A phenylalanine sits at the end of one of the target's helices, just before a short glycine-rich turn, and it makes a good landmark for our site. The target is a DUF3227 domain-containing protein from unclassified Candidatus Bathyarchaeota, possibly just one domain of it, and the binder is a helical miniprotein of 72 residues.

Here is the target: MFIQKSFEVGMVTQKMETFKKALIEAVDEGLLMLGENGRDVVYFRLKQSYALQKEDISGHPEIFVECLRSIFGSGAEVIERAVIKCLYSKLGIEFNAKKGFGFLEYLKEARKAFEEKAN

And here is the starting binder: SKKELEKEVSENIEALPGISEDELKVLDLNIRRIVEAGAEEGLSEEEVAKEIEESAKRIRELFKEFRAAKKQ

A model of the two together, with the target as the first chain:
């Protein structure tokens, strides 16, 4: 009984780490539209002004969105869409644009779809 | 008219004194959205130019802080 539950927790933890890694990679790639220094300046502001390291974005995606908007205003939407499309591609999930969906809604959709995928 | 505003803004951006290529890449995204929002709201060319200049100042300060932190 303990061995089976420990095994199930280990599989859930590994799947969560796979999603987290995919999101970090997607954020990196999406931000590269700004060039390497442009990307790094966003990470600098995120850490300096929002106390969030890039490795922790998956736990606080609303802070990442807030940070982007503080720099780019409504232009943050361009970066957000690039990140989301990249994330869906990395997870093997089909992206379909939906009215009223922003970054957080697409991220929740991707997490749910990824968790439901067969191992 | 919108095309004329976009062309004038683009030419003025390239003439901005002291802006680095890295700063311009970040600023370009903001400028596109400022111009789009200004056209939608009916802002004058002067109002749009003022918003762009303010954005450029904020981005320049952000990069200044970033570069200073890298030297530590």
């Amino acid at each position: 009984m303990f061995i089976q539950k420990s095994f199930e927790v280990g599989m859930v933890t590994q799947k969560m780490e796979t999603f987290k890694k995919a999101l970090i990679e997607a954020v990196d790639e999406g931000l590269l539209m700004l060039g390497e220094n442009g990307r790094d300046v966003v990470y600098f502001r995120l850490k300096q002004s929002y106390a969030l390291q890039k490795e922790d974005i998956s736990g606080h995606p609303e802070i990442f969105v807030e940070c982007l908007r503080s720099i780019f205003g409504s232009g943050a939407e361009v970066i957000e869409r690039a990140v989301i499309k990249c994330l869906y591609s990395k997870l093997g999930i089909e992206f379909n644009a939906k009215k009223g969906f922003g970054f957080l809604e697409y991220l929740k959709e991707a997490r749910k779809a990824f968790e439901e995928k067969a191992n | 008219s919108k095309k004329e505003l976009e062309k004038e803004v683009s030419e003025n951006i390239e003439a901005l004194p002291g802006i680095s290529e890295d700063e311009l890449k970040v600023l370009d995204l903001n400028i596109r959205r400022i111009v789009e929002a200004g056209a939608e709201e009916g802002l004058s060319e002067e109002e749009v130019a003022k918003e762009i200049e303010e954005s450029a100042k904020r981005i320049r300060e952000l990069f200044k802080e970033f570069r200073a932190a890298k030297k530590q």

Every structure and every change in binding that I describe was computed, and none was checked by measurement.

Our landmark is target Phe72. At the start, the binder's second helix lay against it and against nearby Leu34, Val78 and Ile79, while its third helix covered target Val41, Phe44 and Ile71. Mutations were always made in the binder, and each step was compared with the best design so far, which I will call the reference.

The first step, Ala69 to Gly, was predicted to be strongly unfavorable for binding. The alanine, on the third helix, had rested against target Phe44. Glycine made no lasting contact, and the binder adopted a different pose. Losing that methyl group may have cost both a nonpolar contact and some helix stability.

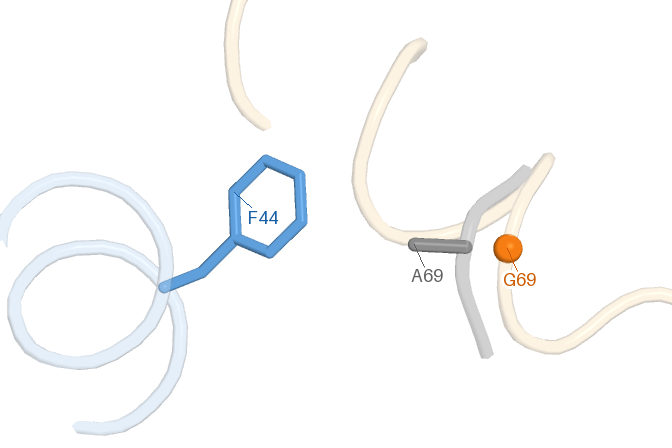
Ala69 to Gly beside target Phe44, with the old side chain in gray, the new one in orange and target residues in blue, as in all the close-ups. Each close-up shows one of several predicted models, with close polar atoms joined by dashes; the text follows the consensus of the predictions, so the two can differ.

The next step combined Lys25 to Ala, Leu29 to Met, Arg33 to Leu and Leu62 to Trp, and our model estimated that it greatly diminished binding. The pose shifted. Ala25 no longer reached target Leu34, Met29 moved from Phe72 toward Met33, and Trp62 lost Val41 and Phe44. Leu33 did find target Val78 and Ile79, but the group as a whole did not pay off.

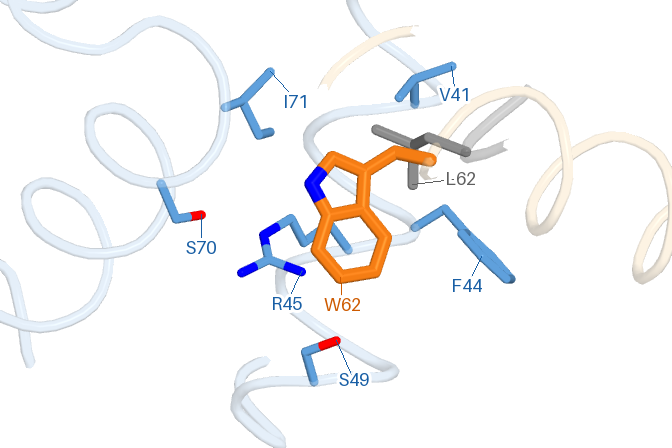
Leu62 to Trp among target Val41, Phe44, Arg45 and Ile71.

With Lys25 to Leu, Val26 to Trp, Leu62 to Ile and Glu65 to Leu, predicted binding worsened sharply. The original residues had touched target Leu34, Phe72 and the patch around Phe44. The variant could not be placed reliably, so there were no new contacts to interpret.

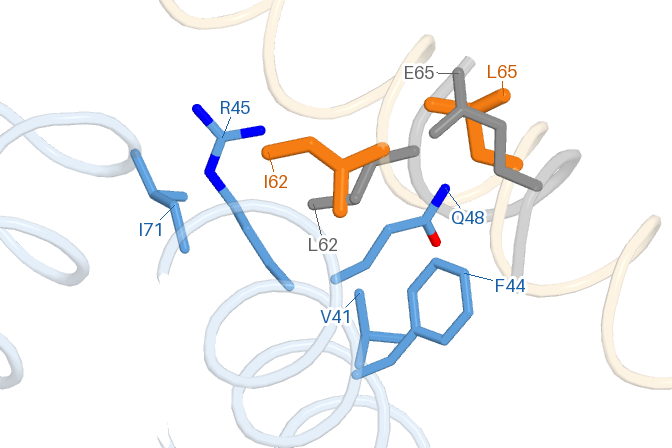
Leu62 to Ile and Glu65 to Leu near target Val41, Phe44, Arg45 and Ile71.

Lys25 to Gln, Arg33 to His, Phe63 to Lys and Lys70 to Glu were together highly unfavorable for computed binding. Again the binder's position was uncertain. Putting a charge where Phe63 had covered target Val41 was a plausible liability, though nothing isolated it.

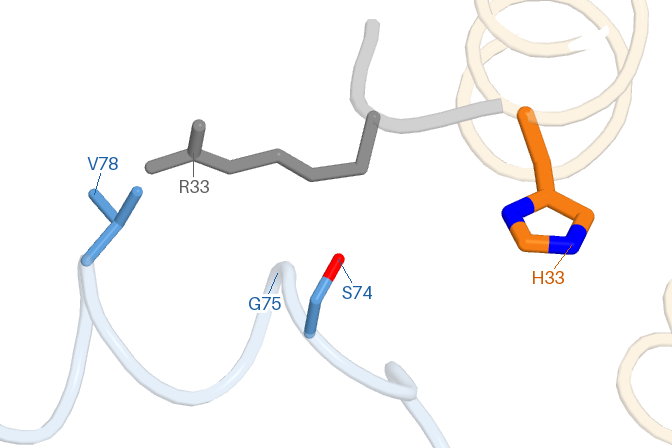
Arg33 to His near target Ser74, Gly75 and Val78, with the variant laid onto the earlier design's pose.

Then came Leu29 to Tyr, which our model estimated to diminish binding a great deal. The leucine had nestled among target Phe72, Val78 and Ile79. The tyrosine made no stable contact and the binder sat differently, suggesting that its larger, polar-tipped ring did not fit there.

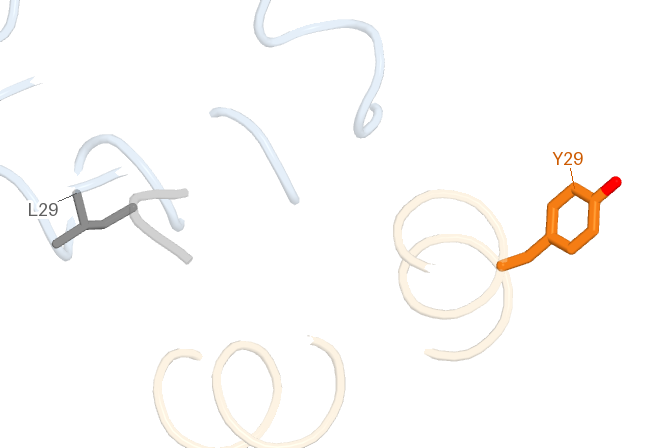
Leu29 to Tyr, with the old binder laid onto the new pose and no target residue near enough to draw.

With Arg33 to Phe, predicted binding improved, and this became the reference. The arginine, on the second helix, had lain along target Ser74 and Gly75. The phenylalanine reached Met33, Gly75, Val78 and Ile79, a nonpolar patch that probably suited a ring better than a charge. Notice that the pose shifted too: binder Leu29 left Phe72, Val78 and Ile79 for target Leu34, and binder Asn30 formed a hydrogen bond to the backbone of Phe72.

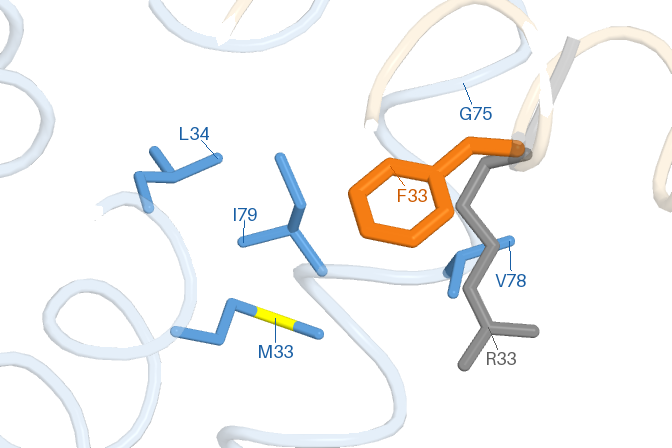
Arg33 to Phe among target Met33, Leu34, Gly75, Val78 and Ile79, with the old binder laid onto the new pose.

Glu51 to Asp was predicted to be favorable for binding and was carried forward. In the shifted pose, this third-helix glutamate had hydrogen-bonded to both the backbone and side chain of target Ser74. Aspartate kept those bonds with a shorter, less flexible arm, perhaps drawing the helix closer. Consistent with that, binder Ser55 now touched target Phe72, although binder Val26 let go of it.

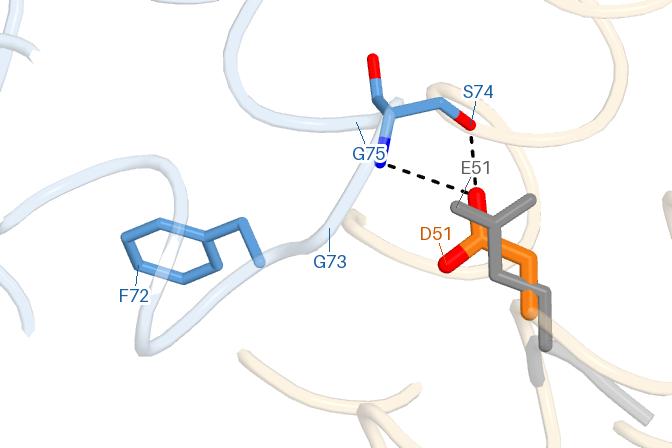
Glu51 to Asp beside target Phe72, Gly73, Ser74 and Gly75.

The following step brought Glu41 to Pro, Arg58 to Asp, Phe63 to Leu and Lys70 to Arg, and by our model's estimate it diminished binding. Pro41 removed a negative charge near target Glu77, and Asp58 traded a hydrogen bond to the Ser70 backbone for a salt bridge with Arg45. That sounds attractive, but the pose shifted, and binder Asp22 and Lys25 lost target Asn37 and Leu34. The proline may also have disturbed its helix.

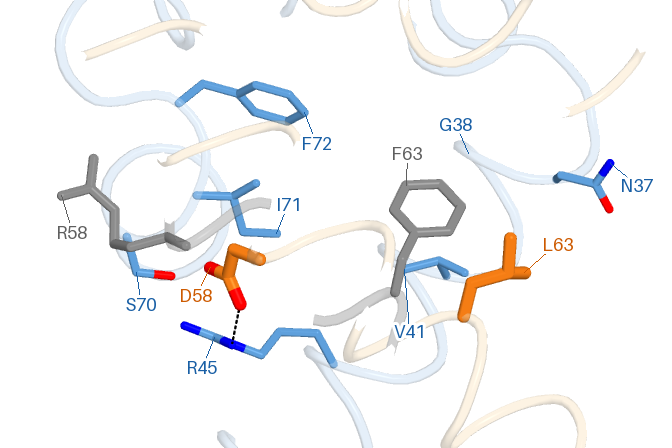
Arg58 to Asp and Phe63 to Leu near target Val41, Arg45, Ser70 and Ile71.

With Lys25 to Arg, Glu41 to Lys, Leu62 to Gln and Glu65 to Pro, computed binding worsened markedly. Lys41 formed a salt bridge with target Glu77, but Arg25 only grazed Leu34, and Gln62 kept Arg45 while giving up Val41, Phe44 and Ile71. The lost nonpolar contact, or a proline inside the third helix, could have outweighed the better charge pairing.

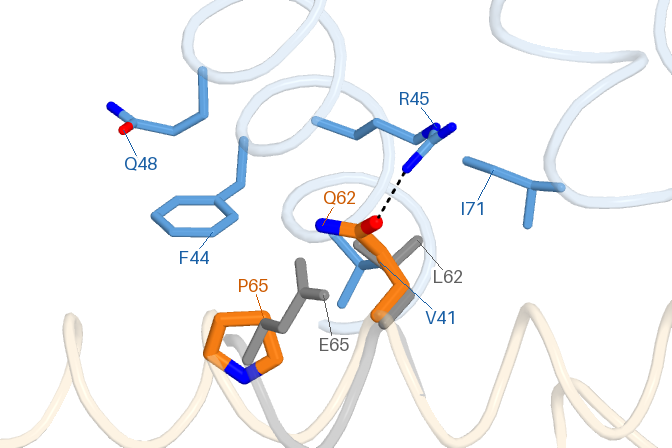
Leu62 to Gln and Glu65 to Pro near target Val41, Phe44, Arg45 and Ile71.

Lys25 to Phe, Asp28 to Leu, Ala37 to Ile and Leu43 to Thr were together favorable for predicted binding, and all four entered the reference. Phe25 offered target Leu34 a fully nonpolar partner. Ile37 reached target Glu77 and Val78, where alanine had touched Ser74, and binder Glu40 gained a salt bridge with Arg81. Positions 28 and 43 stayed off the target. Better nonpolar coverage was a reasonable explanation, but no single mutation could take the credit.

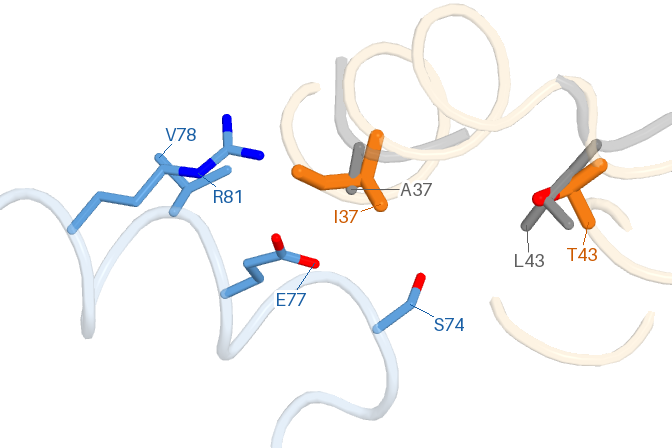
Ala37 to Ile and Leu43 to Thr, shown with target Ser74, Glu77, Val78 and Arg81.

Our model estimated that Ser55 to Val severely diminished binding. The serine had sat against target Phe72, and with valine the model found no trustworthy arrangement of the complex. You might expect a nonpolar group to suit a ring, but this spot may have been too tight for a branched side chain.

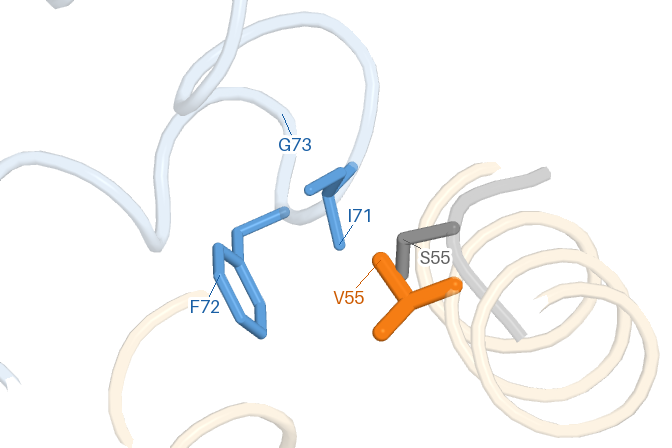
Ser55 to Val beside target Ile71, Phe72 and Gly73.

With Phe33 to Leu, Ile34 to Met, Glu65 to Trp and Phe66 to Tyr, predicted binding worsened greatly. Leu33 kept target Met33 and Val78 but lost Gly75 and Ile79, and binder Asp51 lost its hydrogen bonds to Ser74. Met34 and Tyr66 touched what their predecessors had, while Trp65 added target Gln48. The damage seemed to center on the target's turn and the helix after it.

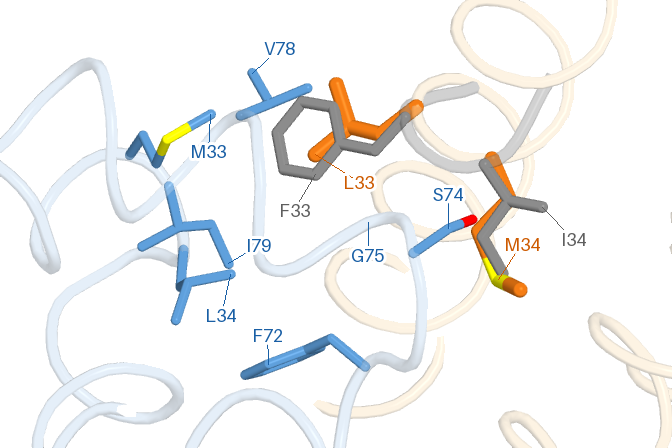
Phe33 to Leu and Ile34 to Met near target Met33, Phe72, Gly75, Val78 and Ile79.

Leu29 to Asn was predicted to be about neutral for binding, so the reference stood. Asparagine gave up target Leu34 and only brushed Met33, while binder Val26 picked up Leu34. Since the earlier shift in pose, position 29 had apparently become less critical, and a neighbor could cover for it.

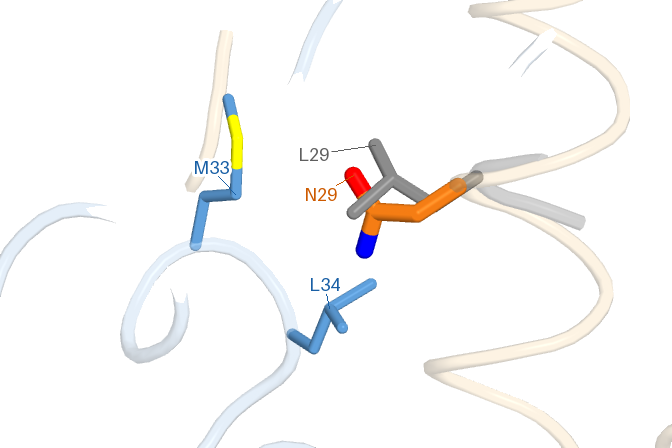
Leu29 to Asn beside target Met33 and Leu34.

Our model estimated that Lys3 to Ala, Ile13 to Val, Ile19 to Val and Leu29 to Gln left binding essentially unchanged, and they were not kept. The first three lay away from the target. Gln29 exchanged the contact with target Leu34 for a hydrogen bond to the Met33 backbone, and binder Val26 again filled in.

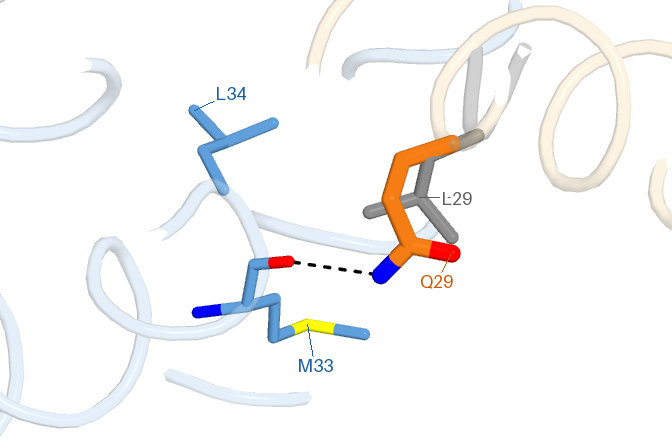
Leu29 to Gln beside target Met33 and Leu34.

With Leu29 to Trp, Ile34 to Phe, Arg58 to Tyr and Leu62 to Met, computed binding worsened. There were new contacts: Trp29 with target Met33, Phe34 with Phe72 and Gly73, and Tyr58 with Arg45. But Met62 lost Phe44, and binder Asn30 and Asp51 lost their hydrogen bonds to Phe72 and Ser74. The added bulk may have pushed those polar partners apart.

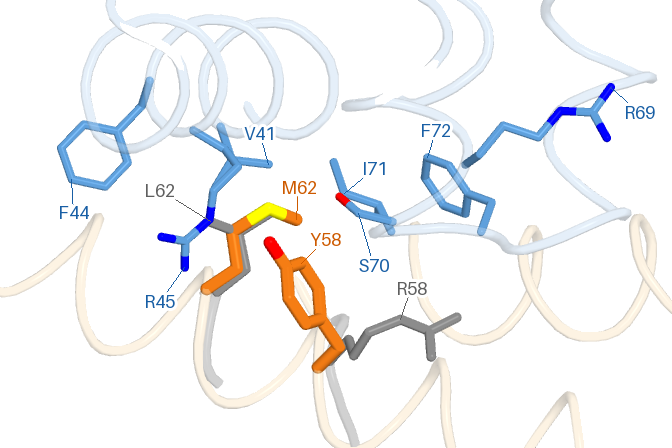
Leu62 to Met and Arg58 to Tyr near target Val41, Phe44, Arg45, Ser70 and Ile71.

Glu40 to Gln, Asp51 to Leu, Ser55 to Phe and Arg58 to Leu were predicted to be very unfavorable for binding. This step removed the salt bridge to target Arg81 and the hydrogen bonds to Ser74 and Ser70. Phe55 and Leu58 touched target Ile71, but binder Ile59 lost Phe72. The new nonpolar contact apparently could not replace what had gone.

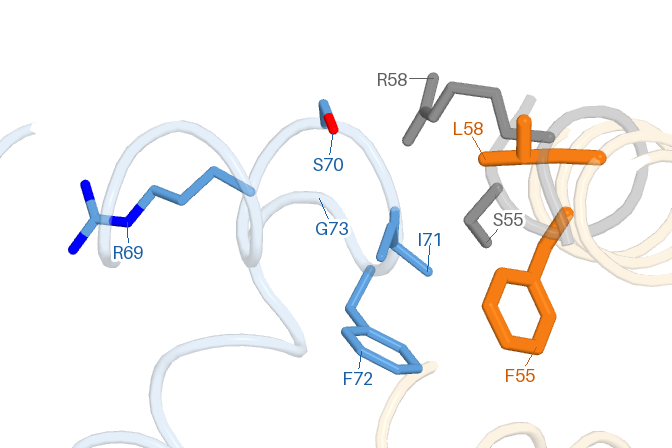
Arg58 to Leu and Ser55 to Phe near target Ser70, Ile71 and Phe72.

By our model's estimate, Arg58 to Ser did not appreciably change binding, and the reference stayed. Serine preserved the hydrogen bond to the backbone of target Ser70 and touched Ile71, so arginine's length and charge seemed dispensable.

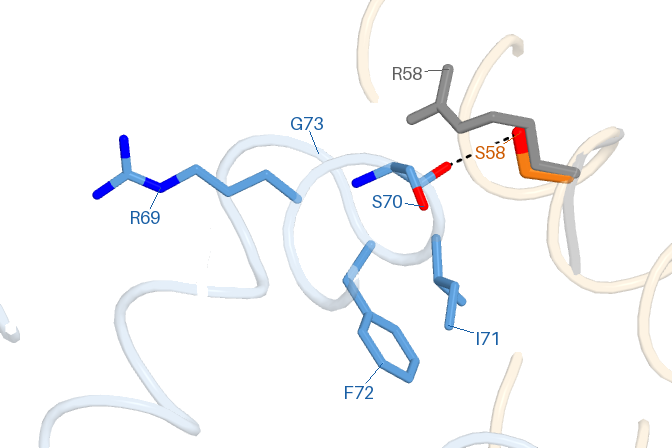
Arg58 to Ser beside target Arg69, Ser70 and Ile71.

With Arg58 to Tyr alone, predicted binding held, and the arginine remained. Tyrosine lay against target Ser70 and Ile71 and hydrogen-bonded to Arg45 instead. Even the Ser70 bond thus looked replaceable, and the earlier loss involving Tyr58 probably came from its companion mutations or their combination.

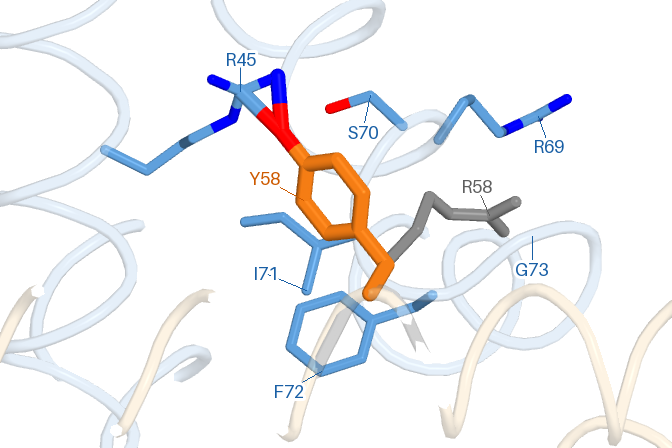
Arg58 to Tyr beside target Arg45, Ser70 and Ile71.

That left us with the best design, which carried Lys25 to Phe, Asp28 to Leu, Arg33 to Phe, Ala37 to Ile, Leu43 to Thr and Glu51 to Asp. It was predicted to bind far better than the start, with a confidently modelled interface.

Here is its sequence: SKKELEKEVSENIEALPGISEDELFVLLLNIRFIVEIGAEEGTSEEEVAKDIEESAKRIRELFKEFRAAKKQ

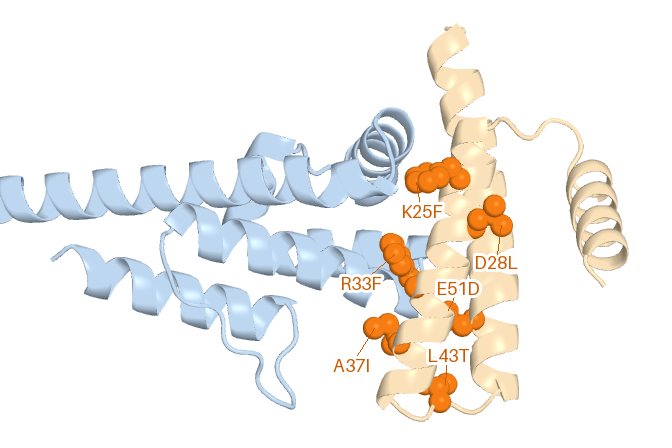
The whole final complex, with the target in pale blue, the binder in pale orange and side chains that differ from the start as orange spheres.

So what did this target want? On the binder's second helix, the predictions favored an aromatic ring at 33 over target Met33, Gly75, Val78 and Ile79. Nonpolar residues at 25 and 37, facing Leu34 and Val78, were favored as part of a group, with binder Glu40 pairing with Arg81. Around the target's turn, they favored Asn30 bonding to the Phe72 backbone, a short acidic side chain at 51 for Ser74, and a small serine at 55 against Phe72.

Farther along the third helix, they favored keeping Leu62, Phe63, Phe66 and Ala69 over the target's Val41 and Phe44 patch, although only Ala69 was tested alone. Position 58 tolerated serine or tyrosine, and 29 accepted polar amides in the later pose, though tyrosine fared badly there in the first. The predictions argued against glycine at 69 and valine at 55 and, less directly, against helical prolines, replacing Leu62, or adding bulk at the expense of the hydrogen bonds to target Ser74.